The starting design is an antibody Fv that sits against helices and loops of a tetratricopeptide repeat protein from Streptomyces. All structures and binding effects described here are computed, and none comes from a laboratory measurement.

Target: MEWFERARAAEETHDWDTAIDLLDRARDGDRGALYVLVRLLCETGRSEEARRAVLSIAPDDTYAHHILEPHRPPPLGTT

Starting design: VH: QVQLKESGPGILQPSQTLSLTCSFSGFSLPYDGPVMSWIRQPSGKGLEWLAHIFLDDVAYYNPSLKSRLKISKDTSNNQVFLKITSVDTADTATYYCVQDDYDYWGQGTSVTVSS VL: DIVLTQSPGSLAVSLGQRATISCRASESVDEYGRSFMHWYQQKPGQPPKLLIYRASTRASGIPDRFSGSGSRTDFTLTINPVEADDVATYYCQQIDPRGLTFGAGTKLEIK

Folding the sequences together gives this model.
């Protein structure tokens, strides 16, 4: 629970040390940390990094992919 | 040791509402069950996905049955529910509660809609 | 919505021979070079059991006579050699956030 508060504070202050901590925890199997990290990256315009993190850490996690759905990249050549 | 246990009415009559409960336990972290499904199988027939619900309460349904289905959950009691309205004999099946990502299946609960 | 078409609906195979089961998706199930297609075995009176995930990776404890292959829309489960314990129904499945789809199943028998 406190990770949501820390992630919100990091977003508002651009404190990416919290994102690194979330990534480390997600790599150790903390799926809650993964979901917070993915939301943080998507909300700050870094959804490509969020997608790479999901595919690297938990490619079969259906909820992580659900979080990514609103942030799908446009078709190639339309950016 | 993760456990999923379905419970339901066993037998009901056409036009009634089928109510199913899945109780789950043994997850190590609150996020280990971020998506839960209901899947059914009539005797001697194939598997049919009905619905799933995510940790954020967003739900998706089998399009062919969507108008009759409602999935919901009670996170504080580790329960997921399914309602099927206006049942008929085609709804006779074994109903499974499933955690989609970790391949955890309940033993199933048998439901018979009497003719 | 993705439709999975399994073939054959049933097959009978002699002990020691090869069984091949096909699953075709109505649209690609691939994302970033990974196929989100899975295979399940179901014996009578039991819930389904995962055999193969992501088209070709065996689940823990599954013997290497089970193998999966394919990508995009065309997938194959191979059992070689077939043993008596393999009498079961086999299902292909895809998963995405919008829902799950199963093939209709393939019943394997020993002839």
């Amino acid at each position: 629970m406190e990770w949501f508060e820390r992630a919100r504070a990091a977003e508002e202050t651009h404190d990416w040390d919290t994102a690194i901590d979330l990534l480390d925890r997600a790599r150790d199997g903390d799926r809650g940390a993964l979901y917070v990290l993915v939301r943080l990256l998507c909300e700050t315009g870094r959804s490509e990094e969020a997608r790479r993190a999901v595919l690297s850490i938990a490619p079969d996690d259906t909820y992580a992919h659900h979080i990514l759905e609103p942030h799908r990249p446009p078709p190639l050549g339309t950016t | 040791q993760v456990q999923l246990k379905e419970s339901g009415p066993g037998i009901l009559q056409p036009s009634q509402t089928l109510s199913l409960t899945c109780s789950f336990s043994g997850f190590s972290l609150p996020y280990d069950g971020p998506v839960m499904s209901w899947i059914r199988q009539p005797s001697g027939k194939g598997l049919e996905w009905l619905a799933h619900i995510f940790l954020d309460d967003v739900a998706y349904y089998n399009p062919s049955l969507k108008s009759r289905l409602k999935i919901s959950k009670d996170t504080s009691n580790n329960q997921v529910f399914l309602k099927i309205t206006s049942v008929d004999t085609a709804d006779t099946a074994t109903y499974y509660c499933v955690q989609d990502d970790y391949d955890y299946w309940g033993q199933g609960t048998s439901v018979t809609v009497s003719s | 919505d993705i439709v999975l078409t399994q073939s054959p609906g049933s097959l009978a195979v002699s002990l020691g021979q090869r069984a091949t089961i096909s699953c075709r998706a109505s649209e690609s199930v691939d994302e970033y070079g990974r196929s989100f297609m899975h295979w399940y075995q179901q014996k009578p009176g039991q819930p389904p059991k995962l055999l193969i995930y992501r088209a070709s990776t065996r689940a823990s404890g599954i013997p290497d006579r089970f193998s999966g292959s394919g990508s995009r829309t065309d997938f194959t489960l191979t059992i070689n050699p077939v043993e008596a314990d393999d009498v079961a129904t086999y299902y292909c499945q895809q998963i995405d956030p919008r829902g799950l789809t199963f093939g209709a199943g393939t019943k394997l028998e020993i002839k």

Numbering is sequential along each chain. Binder residues are marked heavy or light, and all others belong to the target. Heavy P34, V35, F54, L55, D56 and V58 cover a patch formed by target Y35, T62, Y63 and H66. Light Y32 and R34 meet target L55, while light R54 forms a salt bridge with target D60.

Problem: Heavy D101 hydrogen-bonds to target T62 beside the like-charged D61, and light P97 rests on target H65, H66 and E69. Should I prioritize making a variant with D to Y at heavy position 101 and P to N at light position 97?

Solution: No, deprioritize it; predicted binding falls. With no reliable pose, the cause is unclear. The starting design remains the incumbent, the best so far.

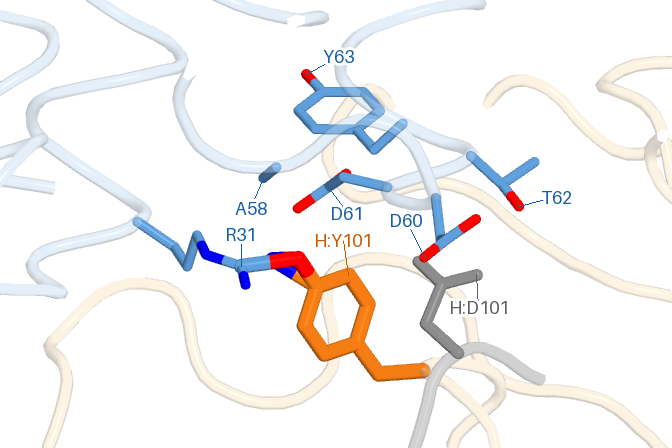
D to Y at heavy position 101 near target D61 and T62, with the old side chain gray, the new one orange and target residues blue. The close-ups each come from a single predicted structure, whose polar contacts are dashed; the discussion ignores those that don't recur across predictions.

Problem: Heavy F54 lies against target T62, Y63 and H66, and heavy Y102 hydrogen-bonds to target R31. Is binding gained or reduced with F to L at heavy position 54 and Y to Q at heavy position 102?

Solution: Reduced, in the prediction, so neither mutation is kept. The pose is uncertain, but leucine may cover the patch less well than a ring.

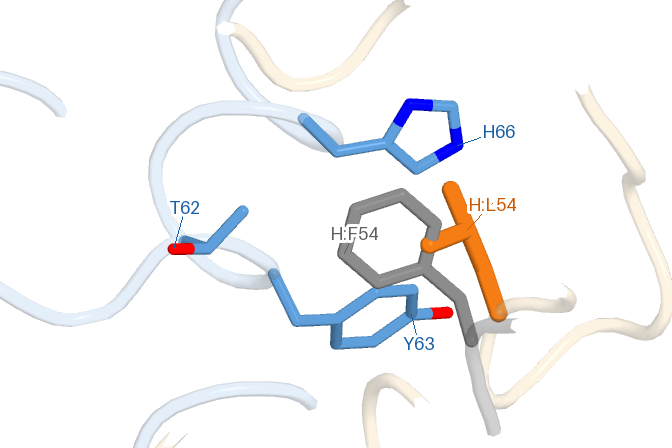
F to L at heavy position 54, with target T62, Y63 and H66.

Problem: Heavy P34 touches target Y35 and Y63. Light R34 touches target P59 and hydrogen-bonds to the L55 backbone. Is P to A at heavy position 34, with R to K at light position 34, neutral for binding?

Solution: No, it is predicted to be highly beneficial, and this variant becomes the incumbent. Alanine keeps both tyrosine contacts, while lysine lies against target L55 and P59 without the hydrogen bond. Removing proline may relax the loop, or the slimmer lysine may fit better, but their effects cannot be separated.

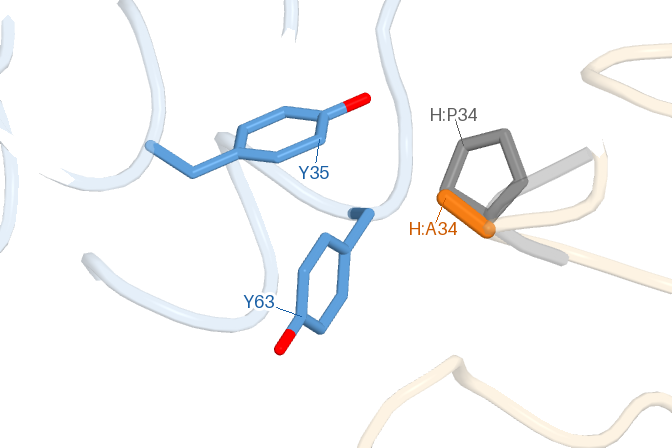
P to A at heavy position 34, with target Y35 and Y63.

Problem: Heavy L29 has no stable target contact, while light K34 meets target L55 and P59. How would binding shift with L to I at heavy position 29 and K to Y at light position 34?

Solution: It is expected to weaken sharply, and the incumbent stays. No dependable pose emerges. Tyrosine may be too bulky here, or isoleucine may disturb the heavy loop from within.

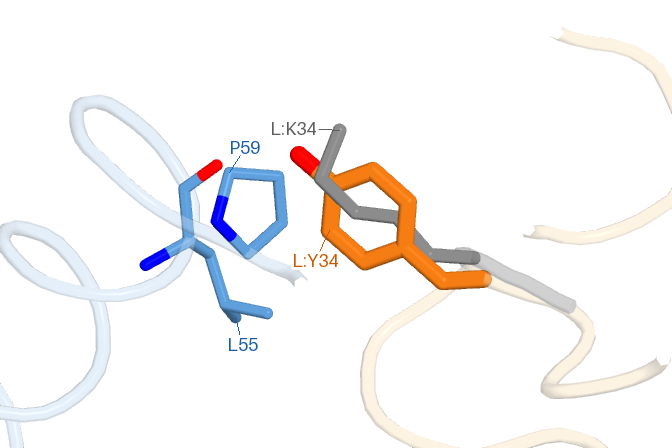
K to Y at light position 34, overlaid on the earlier pose beside target L55 and P59.

Problem: Heavy D101 hydrogen-bonds to target T62 near D61, and the framework residue light Y53 grazes target D60. True or false: the variant with D to S at heavy position 101 and Y to F at light position 53 binds less tightly than the incumbent.

Solution: False; predicted binding is roughly equal, and the incumbent is retained. Serine hydrogen-bonds to the backbone of target D60, and phenylalanine rests on that same residue. These contacts, with less charge repulsion, may offset the lost bonds to T62.

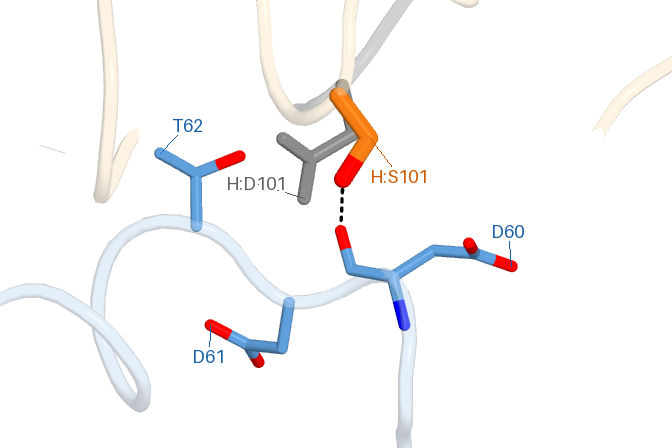
D to S at heavy position 101, with target D60, D61 and T62.

Problem: Heavy Y31 covers target G32 and Y35, while heavy D56 touches target Y63 and hydrogen-bonds to H66. Would binding suffer with Y to W at heavy position 31 and D to R at heavy position 56?

Solution: Yes, modelled binding suffers badly, so both are dropped. The variant cannot be placed reliably. The larger side chains may crowd the interface, and arginine cannot replace aspartate as a hydrogen-bond acceptor.

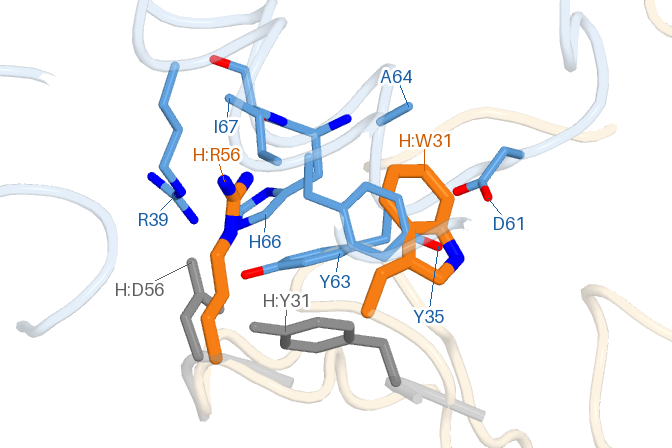
Y to W at heavy position 31 and D to R at heavy position 56, overlaid on the earlier pose near target Y35, Y63 and H66.

Problem: Heavy V58 touches target H66, and light F36 brushes target L55, P59, D60 and H65. Should I prioritize V to F at heavy position 58 with F to N at light position 36?

Solution: No, set it aside; computed binding falls steeply. The new phenylalanine still meets target H66, but asparagine makes no lasting contact. The light-chain ring may fill space that matters more than its faint contacts suggest.

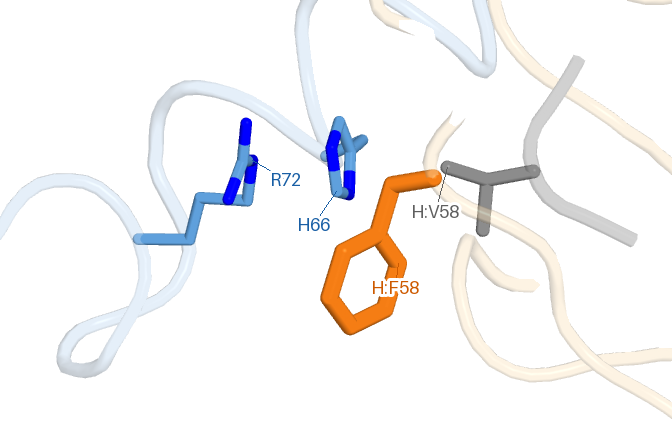
V to F at heavy position 58, with target H66 and R72.

Problem: Light E31 forms a salt bridge with target R72, and light F36 skims the surface around target P59. Is binding gained or reduced with E to W at light position 31 and F to H at light position 36?

Solution: Greatly reduced, by prediction, so the incumbent stands. Tryptophan rests on target H65, and histidine grazes P59 and D60. Heavy D101 loses its packing against target T62, and light R98 now lies near target R72. Trading a salt bridge for like-charge repulsion plausibly contributes.

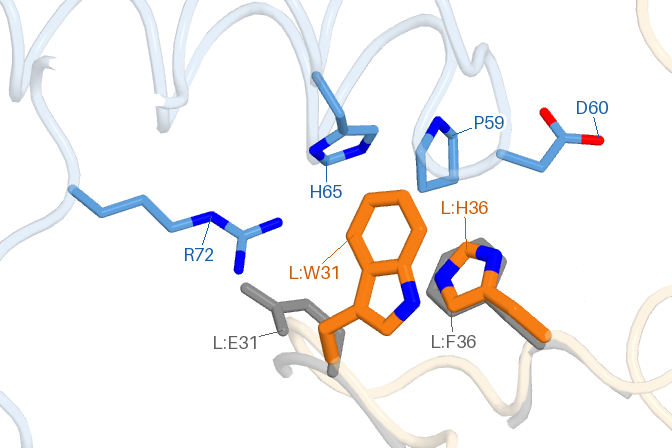
E to W at light position 31 and F to H at light position 36, with the old binder overlaid on the new pose near target P59, D60, H65 and R72.

Problem: Heavy F54 covers target T62, Y63 and H66, light E31 pairs with target R72, and light P97 touches target H65 and H66. Is it neutral for binding to combine F to Y at heavy position 54, E to D at light position 31 and P to Y at light position 97?

Solution: No, it is predicted to be detrimental and is not kept. Heavy Y54 hydrogen-bonds to target T62 but leaves H66, light D31 preserves the salt bridge, and light Y97 spreads over target T62, H65, H66 and E69. The pose shifts, and heavy V35 loses target T62 and Y63. The added bulk may push the binder into a poorer fit.

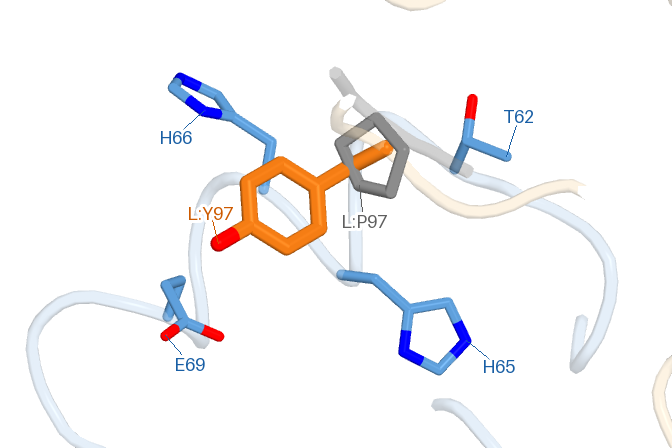
P to Y at light position 97, with target T62, H65, H66 and E69.

Problem: Heavy L55 contacts target W3 and Y63, and light Y53 just reaches target D60. How would binding shift with L to F at heavy position 55 and Y to F at light position 53?

Solution: It is expected to weaken, leaving the incumbent in place. Heavy F55 keeps target Y63 but exchanges W3 for Y35, light F53 only grazes target D60, and light R98 approaches target R72. Altered packing or that repulsion could be responsible.

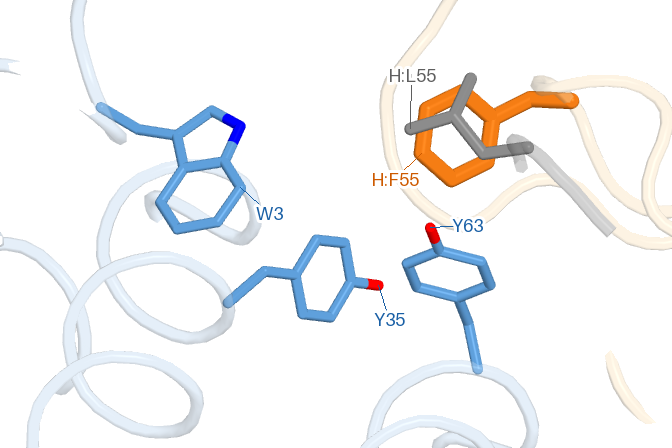
L to F at heavy position 55, with target W3, Y35 and Y63.

Problem: Heavy L29 has no lasting target contact, heavy Y31 covers target G32 and Y35, and heavy D56 meets target Y63 and H66. True or false: a heavy-chain variant with L to F at position 29, Y to V at position 31 and D to W at position 56 binds less tightly than the incumbent.

Solution: True; it is predicted to bind far less tightly and is discarded. Its pose is unresolved. This second large loss involving heavy D56 suggests that its hydrogen bond matters, though neither variant isolates it.

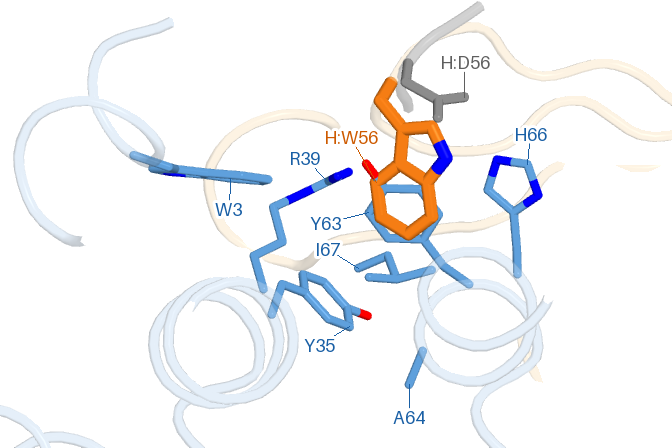
D to W at heavy position 56, overlaid on the earlier pose near target R39, Y63 and H66.

Problem: Heavy Y31 lies on target G32 and Y35, heavy Y102 has no stable contact in the incumbent, and light D96 grazes target T62. Would binding suffer with Y to T at heavy position 31, Y to R at heavy position 102 and D to L at light position 96?

Solution: No, predicted binding improves, and all three mutations join the incumbent. Heavy T31 and P30 form backbone-to-backbone hydrogen bonds with target R31 and G32, respectively, and the proline also settles against target G32 and Y35. Heavy R102 bonds to the target G29 backbone despite the positive R31 nearby, while light L96 still only grazes target T62.

The smaller threonine may let its loop approach more closely. That could outweigh the loss of heavy V35's packing and of heavy D101's bond to the target T62 backbone, but no single mutation can take the credit.

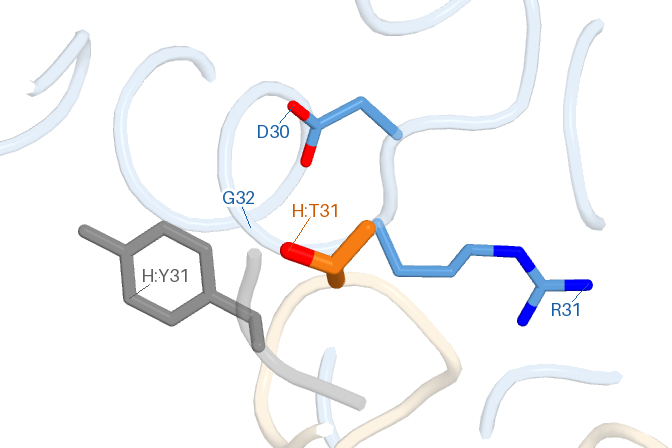
Y to T at heavy position 31, with the old binder overlaid on the new pose near target D30, R31 and G32.

Problem: Heavy A34 touches target Y35 and Y63, and its backbone hydrogen-bonds to Y35. Light R54 rests on target P59 and forms a salt bridge with D60. Should I prioritize A to V at heavy position 34 with R to K at light position 54?

Solution: No, keep the incumbent; modelled binding falls sharply. There is no trustworthy pose. Branched valine may crowd the tyrosines, or lysine may pair with target D60 less well than arginine does.

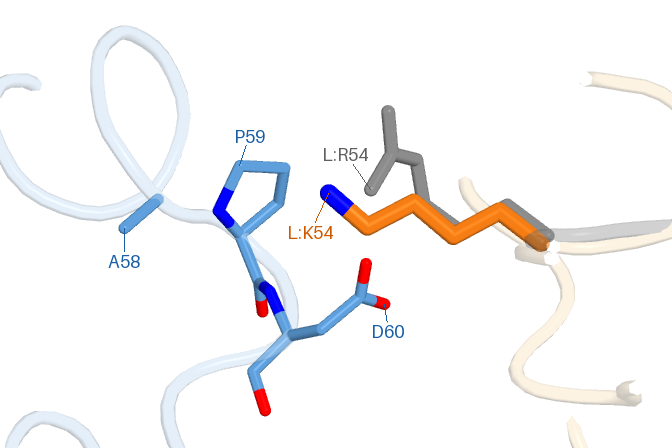
R to K at light position 54, overlaid on the earlier pose beside target P59 and D60.

Problem: Heavy F54 covers target T62, Y63 and H66, heavy V58 touches target H66, and heavy D101 now forms a salt bridge with target R31. Is binding gained or reduced with the heavy-chain mutations F to R at position 54, V to D at position 58 and D to N at position 101?

Solution: Greatly reduced, as computed, so none is kept. The geometry is uncertain, but placing charges at nonpolar contacts while removing a salt bridge is probably costly.

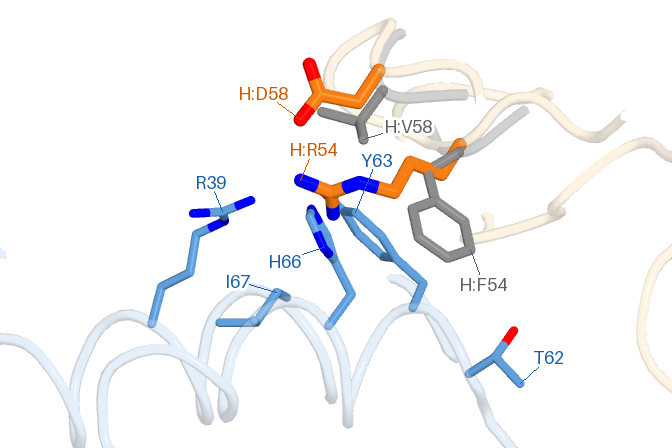
F to R at heavy position 54 and V to D at heavy position 58, overlaid on the earlier pose near target T62, Y63 and H66.

Problem: Heavy F54 and D56 both engage target Y63 and H66, while light Y32 hydrogen-bonds to target R51 and touches L55. Is it neutral for binding to combine F to M at heavy position 54, D to Y at heavy position 56 and Y to H at light position 32?

Solution: No, it is predicted to be very detrimental, and the incumbent holds. With several established contacts altered and no reliable pose, the loss cannot be assigned.

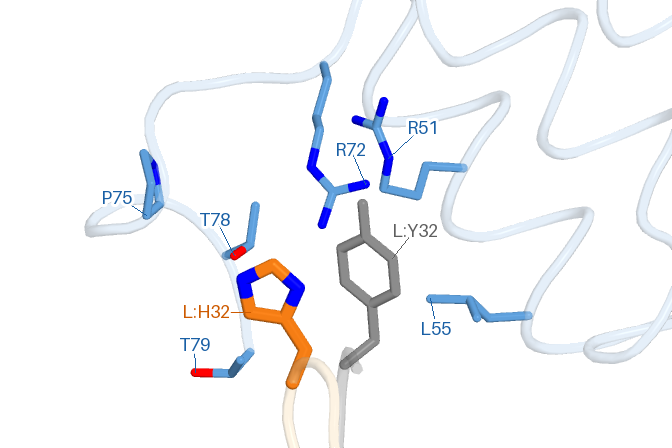
Y to H at light position 32, overlaid on the earlier pose near target R51 and L55.

Problem: Heavy D101 pairs with target R31 near D61, and light K34 lies against target L55 and P59. How would binding shift with D to Q at heavy position 101 and K to R at light position 34?

Solution: It is expected to weaken greatly, so neither is adopted. Glutamine hydrogen-bonds to target Y35 and D61, and arginine regains the L55 backbone bond. Heavy V35 recovers its packing, and light R98 pairs with target E69. However, the salt bridge to target R31 and heavy P30's contacts disappear, suggesting that they are worth more than the gains.

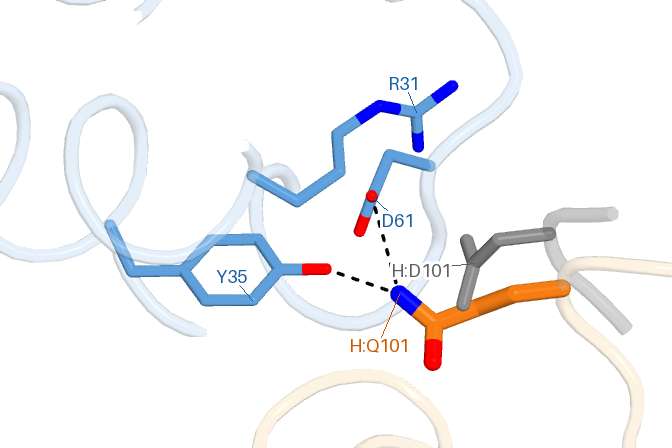
D to Q at heavy position 101, with target R31, Y35 and D61.

The best design overall carries heavy T31, A34 and R102 with light K34 and L96. It is predicted to bind far better than the start, with moderate confidence in its modelled interface.

Final design: VH: QVQLKESGPGILQPSQTLSLTCSFSGFSLPTDGAVMSWIRQPSGKGLEWLAHIFLDDVAYYNPSLKSRLKISKDTSNNQVFLKITSVDTADTATYYCVQDDRDYWGQGTSVTVSS VL: DIVLTQSPGSLAVSLGQRATISCRASESVDEYGKSFMHWYQQKPGQPPKLLIYRASTRASGIPDRFSGSGSRTDFTLTINPVEADDVATYYCQQILPRGLTFGAGTKLEIK

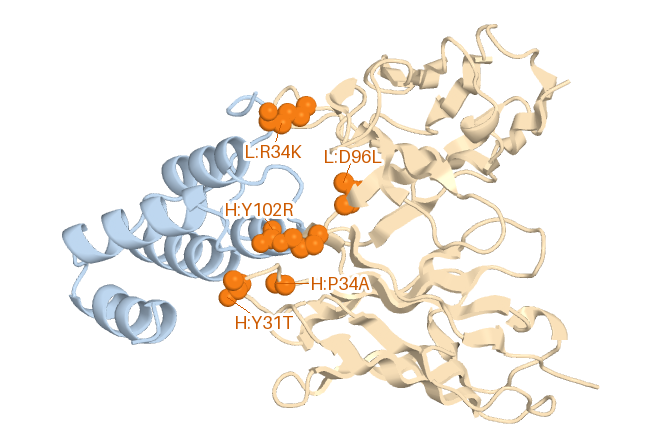
The final complex, with the target pale blue, the binder pale orange and side chains that differ from the start as orange spheres.

The predictions favor covering target T62, Y63 and H66 with nonpolar heavy F54, L55 and V58, alongside the short hydrogen-bonding heavy D56. Near target R31, G32 and Y35, they favor small side chains at heavy positions 31 and 34, probably so that the loop backbone can bond directly. Around target R51, L55 and P59, they favor aromatic light Y32 and F36 with slender light K34.

They also favor matched charges: light R54 with target D60, light E31 with target R72, and heavy D101 with target R31, although serine is tolerated there before that bridge forms. Because the mutations come in groups, these preferences are inferences. The predictions argue against added bulk at snug contacts, charges in place of nonpolar packing, and giving up salt bridges or the heavy loop's backbone bonds merely to gain contacts elsewhere.